# Antibody recognition of a bacterial HIT domain-containing protein

Target sequence: MDCLFCKIVAKDIPSQTIVETDHVIVIPDIAPKAKVHVLAIPKQHLVTFTDFTDDTKSIMGELTMAVKQAVQQLGIAESGYKVIVNNGRDGGQAVPHLHMHVLGGERVKGVT

Starting antibody Fv, numbered sequentially along each chain: VH: EVQLVESGGGLVKPGGSLKLSCAASGFTFSDYYMSWVRQTPEKRLEWVAMIVPKGDKTYYPDSVKGRFTISRDNAKNTLYLQMSSLRSEDTAMYYCARLDALGASDYWGQGTLVTVSA VL: DIQMTQSPASQSASLGESVTITCLASQTVVIVLAWYQQKPGKSPQLLIYAASNLADGVPSRFSGSGSGTKFSFKISSLQAEDFVSYYCQQSWNTPFTFGGGTKLEIK

Co-folded model of the target and the binder:
Amino acid sequence: MDCLFCKIVAKDIPSQTIVETDHVIVIPDIAPKAKVHVLAIPKQHLVTFTDFTDDTKSIMGELTMAVKQAVQQLGIAESGYKVIVNNGRDGGQAVPHLHMHVLGGERVKGVT
Amino acid sequence: EVQLVESGGGLVKPGGSLKLSCAASGFTFSDYYMSWVRQTPEKRLEWVAMIVPKGDKTYYPDSVKGRFTISRDNAKNTLYLQMSSLRSEDTAMYYCARLDALGASDYWGQGTLVTVSA
Amino acid sequence: DIQMTQSPASQSASLGESVTITCLASQTVVIVLAWYQQKPGKSPQLLIYAASNLADGVPSRFSGSGSGTKFSFKISSLQAEDFVSYYCQQSWNTPFTFGGGTKLEIK
Repeated sequence: MDCLFCKIVAKDIPSQTIVETDHVIVIPDIAPKAKVHVLAIPKQHLVTFTDFTDDTKSIMGELTMAVKQAVQQLGIAESGYKVIVNNGRDGGQAVPHLHMHVLGGERVKGVT
Repeated sequence: EVQLVESGGGLVKPGGSLKLSCAASGFTFSDYYMSWVRQTPEKRLEWVAMIVPKGDKTYYPDSVKGRFTISRDNAKNTLYLQMSSLRSEDTAMYYCARLDALGASDYWGQGTLVTVSA
Repeated sequence: DIQMTQSPASQSASLGESVTITCLASQTVVIVLAWYQQKPGKSPQLLIYAASNLADGVPSRFSGSGSGTKFSFKISSLQAEDFVSYYCQQSWNTPFTFGGGTKLEIK
């Protein structure tokens, strides 16, 4: 398996895990674009939104709950944060494994 | 403020055993992957072991697999390396290292010298 | 195992010059590569992680680039304290192998 995030989920590549649930991990972004920048990653290898099926759709809820836990632990739940999911080449997805960017701790610039 | 202090090195005969310790302070030890890295007399760096934060997964190169065991005691903030069936090529300075994202060793101890000689 | 070929093994340079050190991986390590500095009698210290990210407190004269199998490490405007040894390491696949090192010497 040659996916970076799958290797991190398997613990074959070290990470600083902020939140881990049965289905999701939350780790810091290696190249942060805000004072707080973390990635919420499903343990199942899904690449983009079009890979969801009726059997896997609940993973989106699991991602949302892991983000909730992460922003509470990181102290940005009240001040606010931006959640971004990049899908495919034109969406700027650098790693072909679904992940949510969570950015906060300061005013986050970009598409309003 | 992050400190890693190795101990337990010394002179040992081939076939012998030795247990290294690494005392950790200044960070939440149980949150981090830890590793041992050795440096030979020729100054070559060799990764020799890694352990996950909970301690239930370990990784070794073939050169030490079956002879070395990495372990941790999170209650005591201590990392261990049990070495057995030691060979002359195991002679090295042994460093304890903390692993950050993607396996970079962001803090190293000062090392403890292991000499394997008849 | 992924073999890391670091070159050159030694390099002479003068204060204020720039030098580039190269690491070649026998198979892709994507960007999962670090650079370390080691002063005589001391343990290694992290300079660069994930190919191009400076570790905290590392001067901006140090930089890294590359992906896949070829990686470069550059020191701009060499200072006296920079004439020490440097190592790369991949951590994409266990065993997490190091390059053979580069000793930088003052002319």

All structures and binding changes described here were predicted by computer, and none was measured experimentally.

## Light-chain valine 32 to serine and phenylalanine 96 to tyrosine

Light-chain Val32 grazed target Leu4, and Phe96 rested on target Pro14. The changes made predicted binding weaker, and the starting design remained the template, the best design so far. Tyr96 added a hydrogen bond to the target's Asp12 backbone, but Ser32 made no steady contact and heavy-chain Met50 left Pro14. The lost nonpolar packing may have outweighed the new bond.

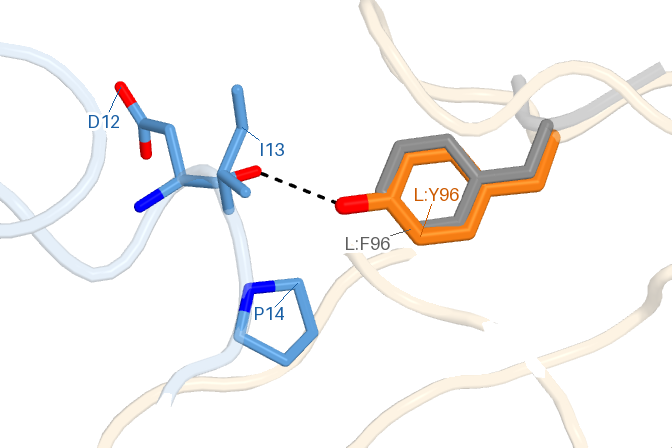
Light-chain phenylalanine 96 to tyrosine near target Asp12, Ile13 and Pro14, with the old side chain gray, the new one orange and the target blue. Dashes in these pictures mark polar contacts in a single prediction; only those that persist from model to model count as bonds in the text.

## Heavy-chain tyrosine 33 to valine and tyrosine 59 to phenylalanine; light-chain asparagine 53 to glutamate

Both heavy-chain tyrosines hydrogen-bonded to the target's Lys11 backbone. Tyr33 also lay against Lys11 and Pro14, while Tyr59 touched and hydrogen-bonded to Asp12. Light-chain Asn53 brushed target Ile30 and Ala31. In the model, the variant seemed to bind far less strongly than the template, with no reliable placement. Removing both hydroxyls plausibly contributed.

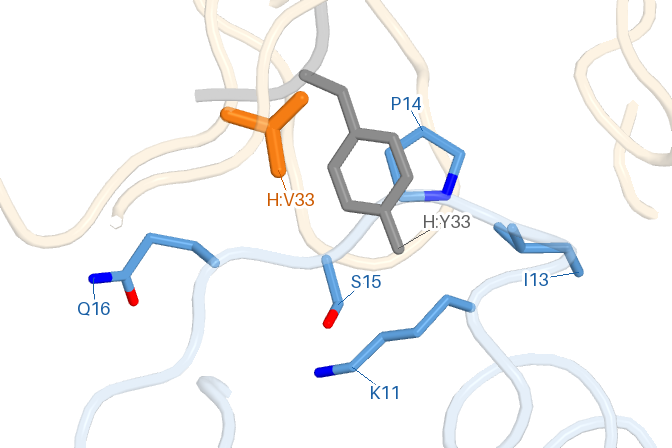
Heavy-chain tyrosine 33 to valine near target Lys11, Pro14 and Ser15.

## Heavy-chain tyrosine 33 to isoleucine and tyrosine 59 to tryptophan

These tyrosines held the target's Lys11 to Pro14 loop. The predicted effect of replacing them was strongly unfavorable, and the complex could not be modelled confidently. Larger hydrophobic replacements apparently could not reproduce rings tipped with hydroxyls.

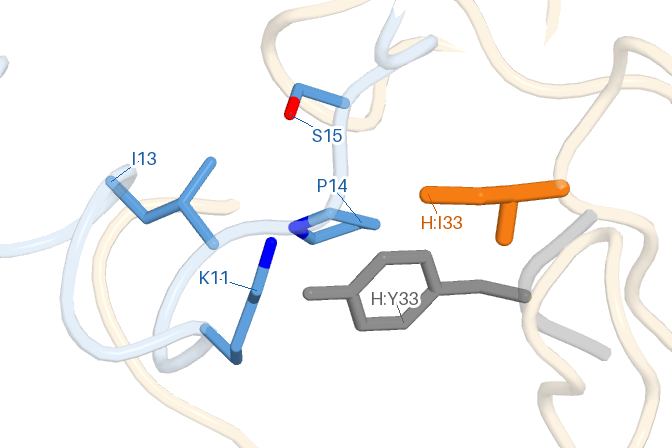
Heavy-chain tyrosine 33 to isoleucine near target Lys11, Ile13 and Pro14.

## Heavy-chain aspartate 31 to asparagine, tyrosine 32 to glutamine and tyrosine 33 to leucine

Heavy-chain Asp31 skimmed target Gln16, Tyr32 leaned on it, and Tyr33 covered Lys11 and Pro14. Once the changes were in, expected affinity was much lower and the binding geometry uncertain. Losing adjacent aromatic rings probably stripped the first heavy-chain loop of its packing surface.

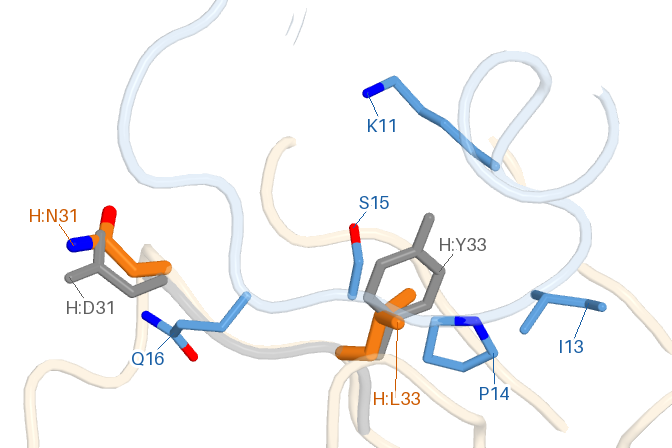
Heavy-chain tyrosine 33 to leucine and aspartate 31 to asparagine, overlaid on the template's pose near target Lys11, Pro14 and Gln16.

## Heavy-chain leucine 102 to serine; light-chain tyrosine 49 to lysine and serine 91 to valine

Heavy-chain Leu102 nestled against target Ile13 and Ile30 and made a backbone hydrogen bond with Pro14. Light-chain Tyr49 grazed target Ile30, and Ser91 grazed Ile13. The changes made computed binding far weaker, leaving no trustworthy pose. Serine and lysine were likely poor partners for the target's isoleucines.

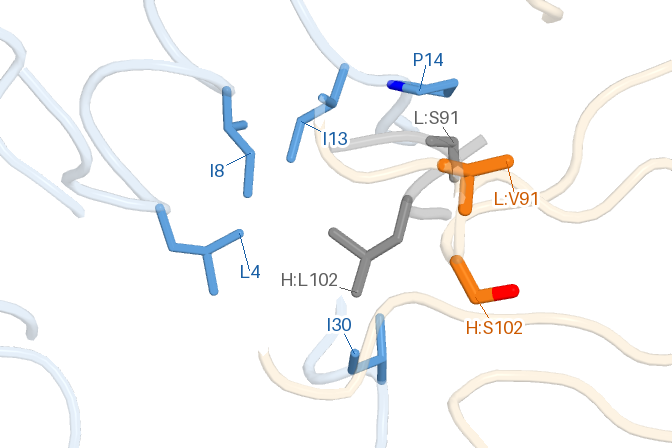
Heavy-chain leucine 102 to serine and light-chain serine 91 to valine near target Leu4, Ile13 and Ile30.

## Heavy-chain alanine 101 to serine and serine 105 to alanine; light-chain asparagine 53 to arginine

Heavy-chain Ala101 sat against target Ile30, Ser105 had no steady contact, and light-chain Asn53 only brushed target Ile30 and Ala31. The modelled variant appeared to bind more strongly and became the template. Ser101 touched the target lightly and Ala105 stayed clear, while Arg53 hydrogen-bonded to the Ile30 backbone and lay against Ala31. Arginine's reach offered a plausible explanation, although that change was not tested alone.

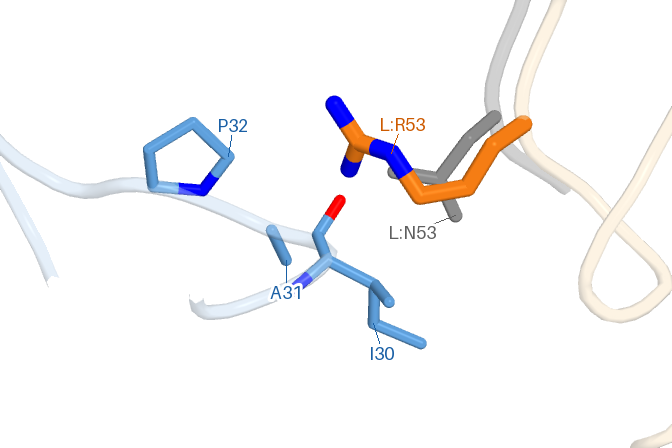
Light-chain asparagine 53 to arginine near target Ile30, Ala31 and Pro32.

## Heavy-chain tyrosine 32 to leucine, tyrosine 33 to leucine and tyrosine 59 to glutamate

These heavy-chain tyrosines spanned target Lys11, Asp12, Pro14 and Gln16. The computed effect on binding was sharply unfavorable, and no dependable complex emerged. Besides the loss of rings and hydroxyls, Glu59 may have brought a repulsive charge toward target Asp12.

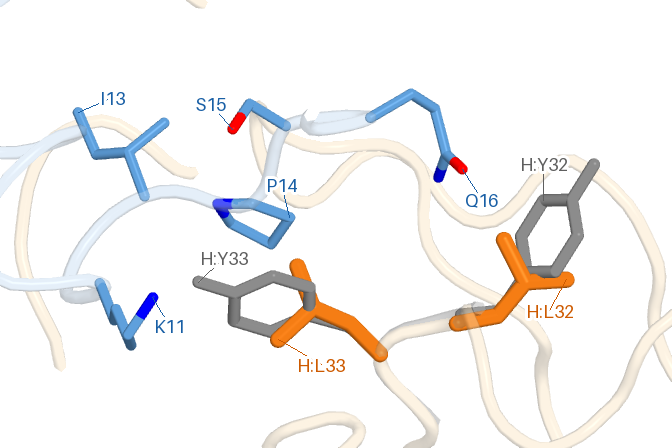
Heavy-chain tyrosines 32 and 33 to leucine, overlaid on the template's pose near target Lys11, Pro14 and Gln16.

## Heavy-chain tyrosine 33 to methionine and serine 101 to tyrosine

Heavy-chain Tyr33 engaged target Lys11 and Pro14, while Ser101 skimmed Pro14 and Ile30. With these changes in place, predicted affinity was far lower and the pose unresolved. Methionine lacked tyrosine's ring and hydroxyl, and Tyr101 may have crowded the interface.

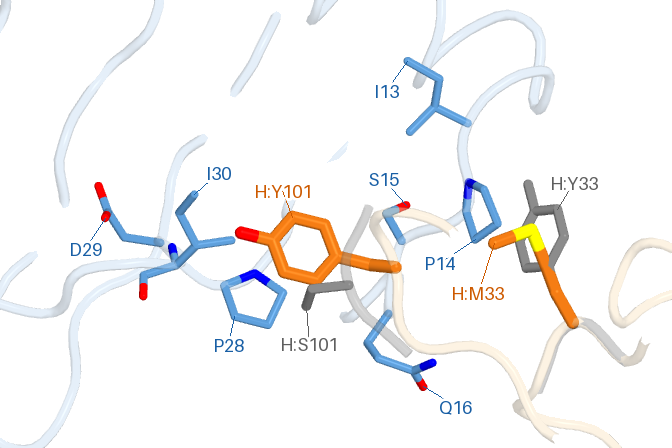
Heavy-chain serine 101 to tyrosine and tyrosine 33 to methionine, overlaid on the template's pose near target Pro14, Pro28 and Ile30.

## Light-chain isoleucine 31 to arginine and serine 91 to alanine

Light-chain Ile31 lightly touched target Ile30, as Ser91 did Ile13. The changes made predicted binding stronger and were carried forward. Arg31 had no steady contact and Ala91 still only grazed Ile13. Heavy-chain Tyr33 even lost its hydrogen bond to target Lys11, and Leu102 its packing on Ile13, so the contacts did not explain the gain.

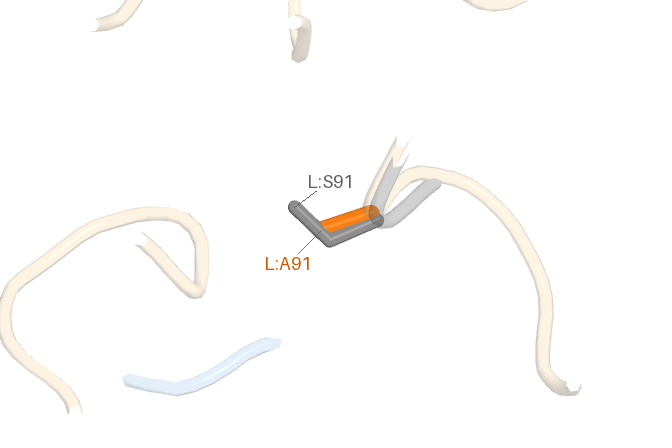
Light-chain serine 91 to alanine, with no target residue close enough to draw.

## Heavy-chain tyrosine 32 to phenylalanine, serine 101 to leucine and leucine 102 to isoleucine

Heavy-chain Tyr32 met target Gln16, Ser101 skimmed Pro14 through Gln16 and Ile30, and Leu102 held Pro14 and Ile30. The variant seemed, by prediction, to bind far less strongly than the template. Phe32 retained Gln16 and Leu101 only grazed Ile30. Ile102 reached Leu4, Ile13 and Ile30 but lost the backbone bond to Pro14, which neighboring Gly103 now made. The loop had perhaps shifted into a poorer fit.

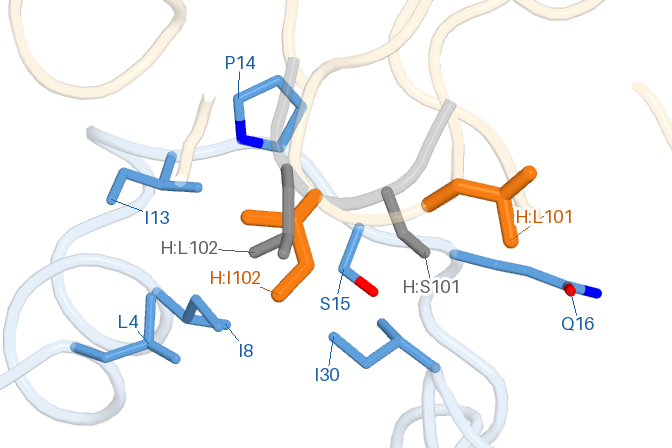
Heavy-chain leucine 102 to isoleucine and serine 101 to leucine near target Ile13, Pro14 and Ile30.

## Heavy-chain valine 52 to threonine and leucine 102 to isoleucine; light-chain tryptophan 92 to phenylalanine

Heavy-chain Val52 pressed on target Lys11, and Leu102 held Pro14 and Ile30. Light-chain Trp92 covered target Asp2, Leu4, Lys7 and Ile13, with a backbone hydrogen bond to Lys7. The modelled effect on binding was strongly unfavorable. Ile102 and Phe92 kept their packing partners, but the Lys7 bond disappeared and Thr52 barely reached Lys11. Heavy-chain Tyr32 and light-chain Phe96 also lost their packing, suggesting that conservative changes together had loosened the fit.

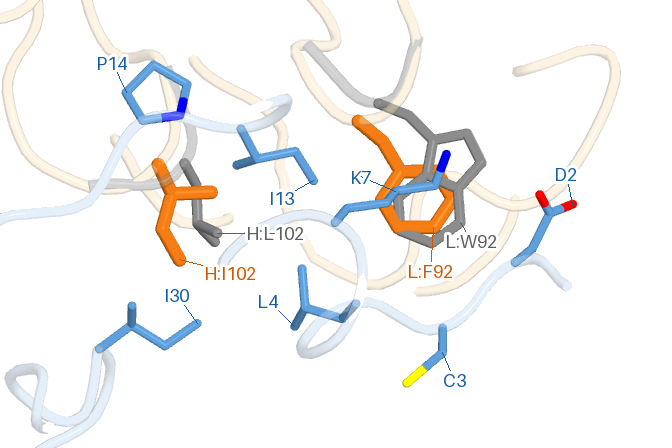
Light-chain tryptophan 92 to phenylalanine and heavy-chain leucine 102 to isoleucine near target Leu4, Lys7, Ile13 and Ile30.

## Heavy-chain aspartate 106 to alanine; light-chain valine 30 to aspartate

Neither residue contacted the target steadily. Once both changes were in, predicted affinity was higher, and this variant became the template. The new residues also stayed clear, but heavy-chain Asp31 gained packing and a hydrogen bond with target Gln16, plus a backbone bond with Thr17. The benefit was presumably indirect, perhaps through loop positioning.

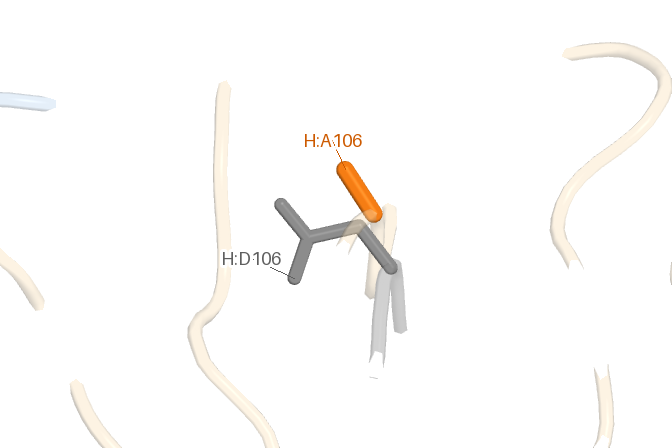
Heavy-chain aspartate 106 to alanine, with no target residue close enough to draw.

## Heavy-chain valine 52 to asparagine; light-chain valine 32 to isoleucine

Heavy-chain Val52 lay against target Lys11, and light-chain Val32 brushed Leu4 and Ile13. The changes made expected binding weaker. Ile32 packed against Leu4, but Asn52 disengaged and heavy-chain Asp31 lost its hold on target Gln16 and Thr17. A polar amide probably suited lysine's hydrocarbon stem less well than valine.

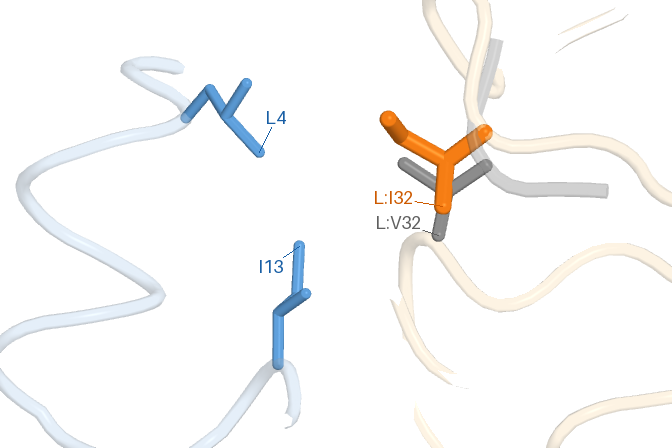
Light-chain valine 32 to isoleucine near target Leu4 and Ile13.

## Heavy-chain valine 52 to tyrosine; light-chain tryptophan 92 to glutamate

Heavy-chain Val52 met target Lys11, while light-chain Trp92 spread across Asp2, Leu4, Lys7 and Ile13. The modelled variant seemed to bind much less strongly than the template and could not be placed reliably. Glutamate likely exchanged a broad nonpolar face for a negative charge near target Asp2, and Tyr52 may have been too bulky.

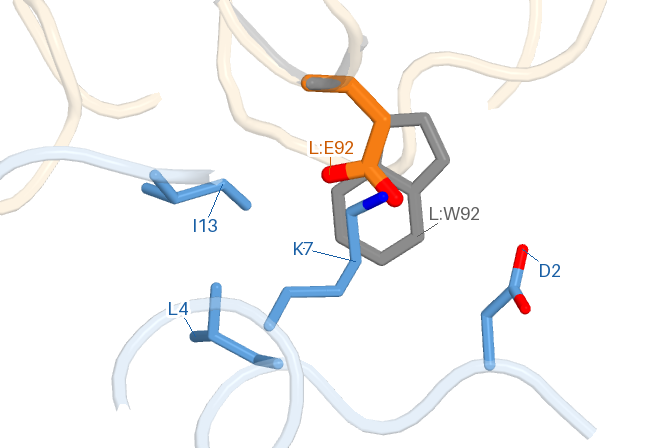
Light-chain tryptophan 92 to glutamate, overlaid on the template's pose near target Asp2, Leu4, Lys7 and Ile13.

## Heavy-chain aspartate 100 to valine and serine 101 to tryptophan; light-chain tryptophan 92 to phenylalanine

Heavy-chain Asp100 and Ser101 skimmed target Pro14 and Ser15, with Ser101 also grazing Pro28 and Ile30. Light-chain Trp92 covered the patch around target Leu4. The predicted effect on binding was markedly unfavorable. Val100 grazed Pro14 and Trp101 packed against Pro28 and Ile30, but Phe92 lacked the Lys7 bond and heavy-chain Asp31 lost its contacts. Added bulk may have pried that edge away.

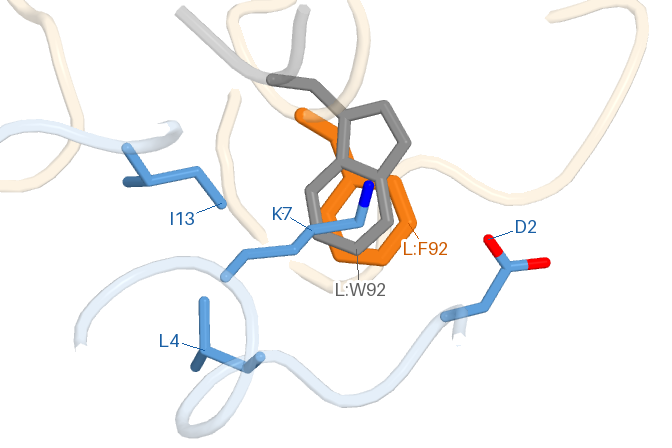
Light-chain tryptophan 92 to phenylalanine near target Asp2, Leu4, Lys7 and Ile13.

## Heavy-chain aspartate 31 to asparagine, methionine 50 to asparagine and serine 101 to valine

Heavy-chain Asp31 bonded to target Gln16 and Thr17, Met50 rested on Pro14, and Ser101 made only glancing contacts. With the changes in place, computed affinity was lower. Asn31 kept only the Thr17 backbone bond, Asn50 barely reached Pro14, and Val101 met Ile30. Heavy-chain Lys57 lost its salt bridge to target Asp12, and light-chain Arg53 let go of Ile30. These scattered losses probably outweighed the new packing.

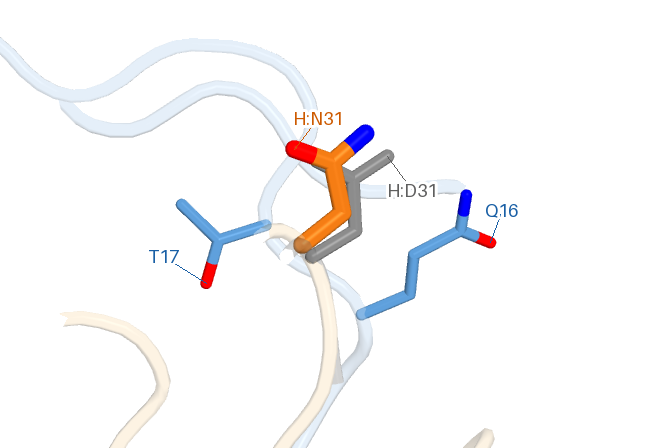
Heavy-chain aspartate 31 to asparagine near target Gln16 and Thr17.

## Heavy-chain leucine 102 to isoleucine; light-chain tryptophan 92 to lysine

Heavy-chain Leu102 bridged target Leu4 and Ile30, and light-chain Trp92 covered Asp2, Leu4, Lys7 and Ile13. The changes made predicted binding far weaker. Ile102 shifted to Ile13, while Lys92 formed a salt bridge with Asp2 and otherwise touched only Lys7. An ion pair apparently could not repay the lost hydrophobic coverage.

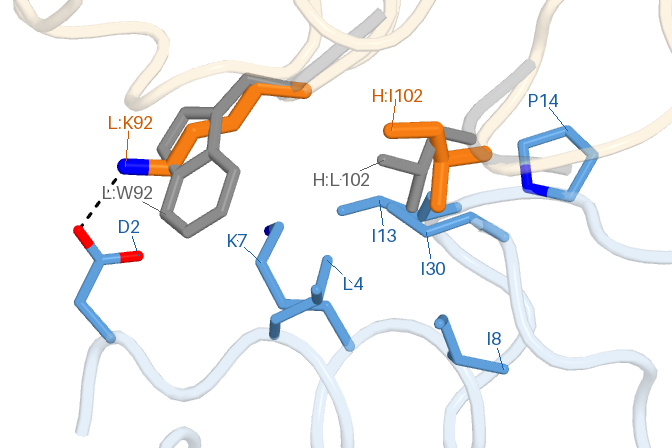
Heavy-chain leucine 102 to isoleucine and light-chain tryptophan 92 to lysine near target Asp2, Leu4, Ile13 and Ile30.

## Heavy-chain aspartate 100 to glutamine and glycine 103 to methionine

Heavy-chain Asp100 brushed target Pro14 and Ser15, and Gly103 made a backbone hydrogen bond with Pro14. In the model, the variant seemed to bind far less strongly than the template. Both new residues only grazed Pro14, and heavy-chain Asp31 lost its contacts. Glycine's lack of a side chain had probably allowed the close backbone approach.

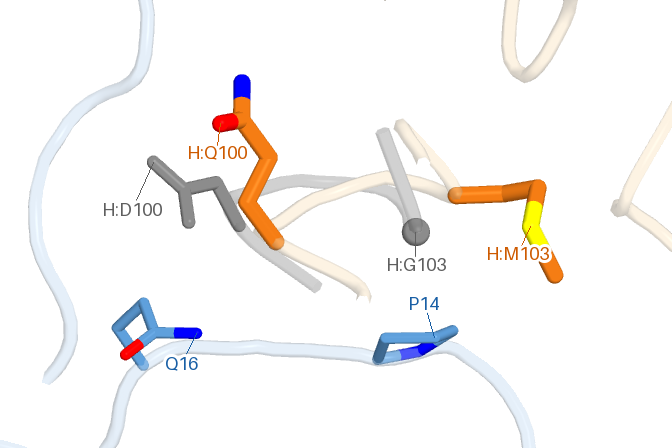
Heavy-chain aspartate 100 to glutamine and glycine 103 to methionine near target Pro14 and Gln16.

## The final design

The best design was predicted to bind far better than the starting antibody, through a confidently modelled interface. Its heavy chain carried alanine 101 to serine, serine 105 to alanine and aspartate 106 to alanine. Its light chain carried valine 30 to aspartate, isoleucine 31 to arginine, asparagine 53 to arginine and serine 91 to alanine.

Final sequence: VH: EVQLVESGGGLVKPGGSLKLSCAASGFTFSDYYMSWVRQTPEKRLEWVAMIVPKGDKTYYPDSVKGRFTISRDNAKNTLYLQMSSLRSEDTAMYYCARLDSLGAAAYWGQGTLVTVSA VL: DIQMTQSPASQSASLGESVTITCLASQTVDRVLAWYQQKPGKSPQLLIYAASRLADGVPSRFSGSGSGTKFSFKISSLQAEDFVSYYCQQAWNTPFTFGGGTKLEIK

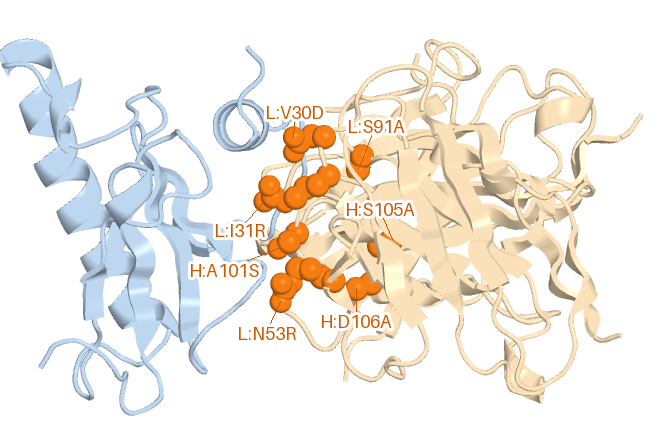
The final complex, with the target pale blue, the antibody pale orange and the changed side chains as orange spheres.

## What the target wanted from a binder

The predictions favored close recognition of the target's loop from Lys11 to Thr17. Heavy-chain tyrosines 32, 33 and 59 supplied rings and hydrogen bonds, Asp31 held Gln16 and Thr17, and Lys57 paired with Asp12. Nonpolar side chains suited target Lys11 (heavy-chain Val52) and Pro14 (heavy-chain Met50 and Leu99, light-chain Phe96).

The patch around target Leu4, Ile13 and Ile30 favored a broad tryptophan at light-chain 92 and leucine at heavy-chain 102, flanked by a small residue at 101 and glycine at 103. A long hydrogen-bond donor, light-chain Arg53, suited the Ile30 backbone.

Because changes came in groups, individual roles remained inferences. The predictions argued against replacing heavy-chain Tyr33, Leu102 or light-chain Trp92, even conservatively, against adding bulk to the third heavy-chain loop, and against trading nonpolar packing for an isolated polar bond. Predicted gains came from changes at or beyond the rim that left these anchors in place.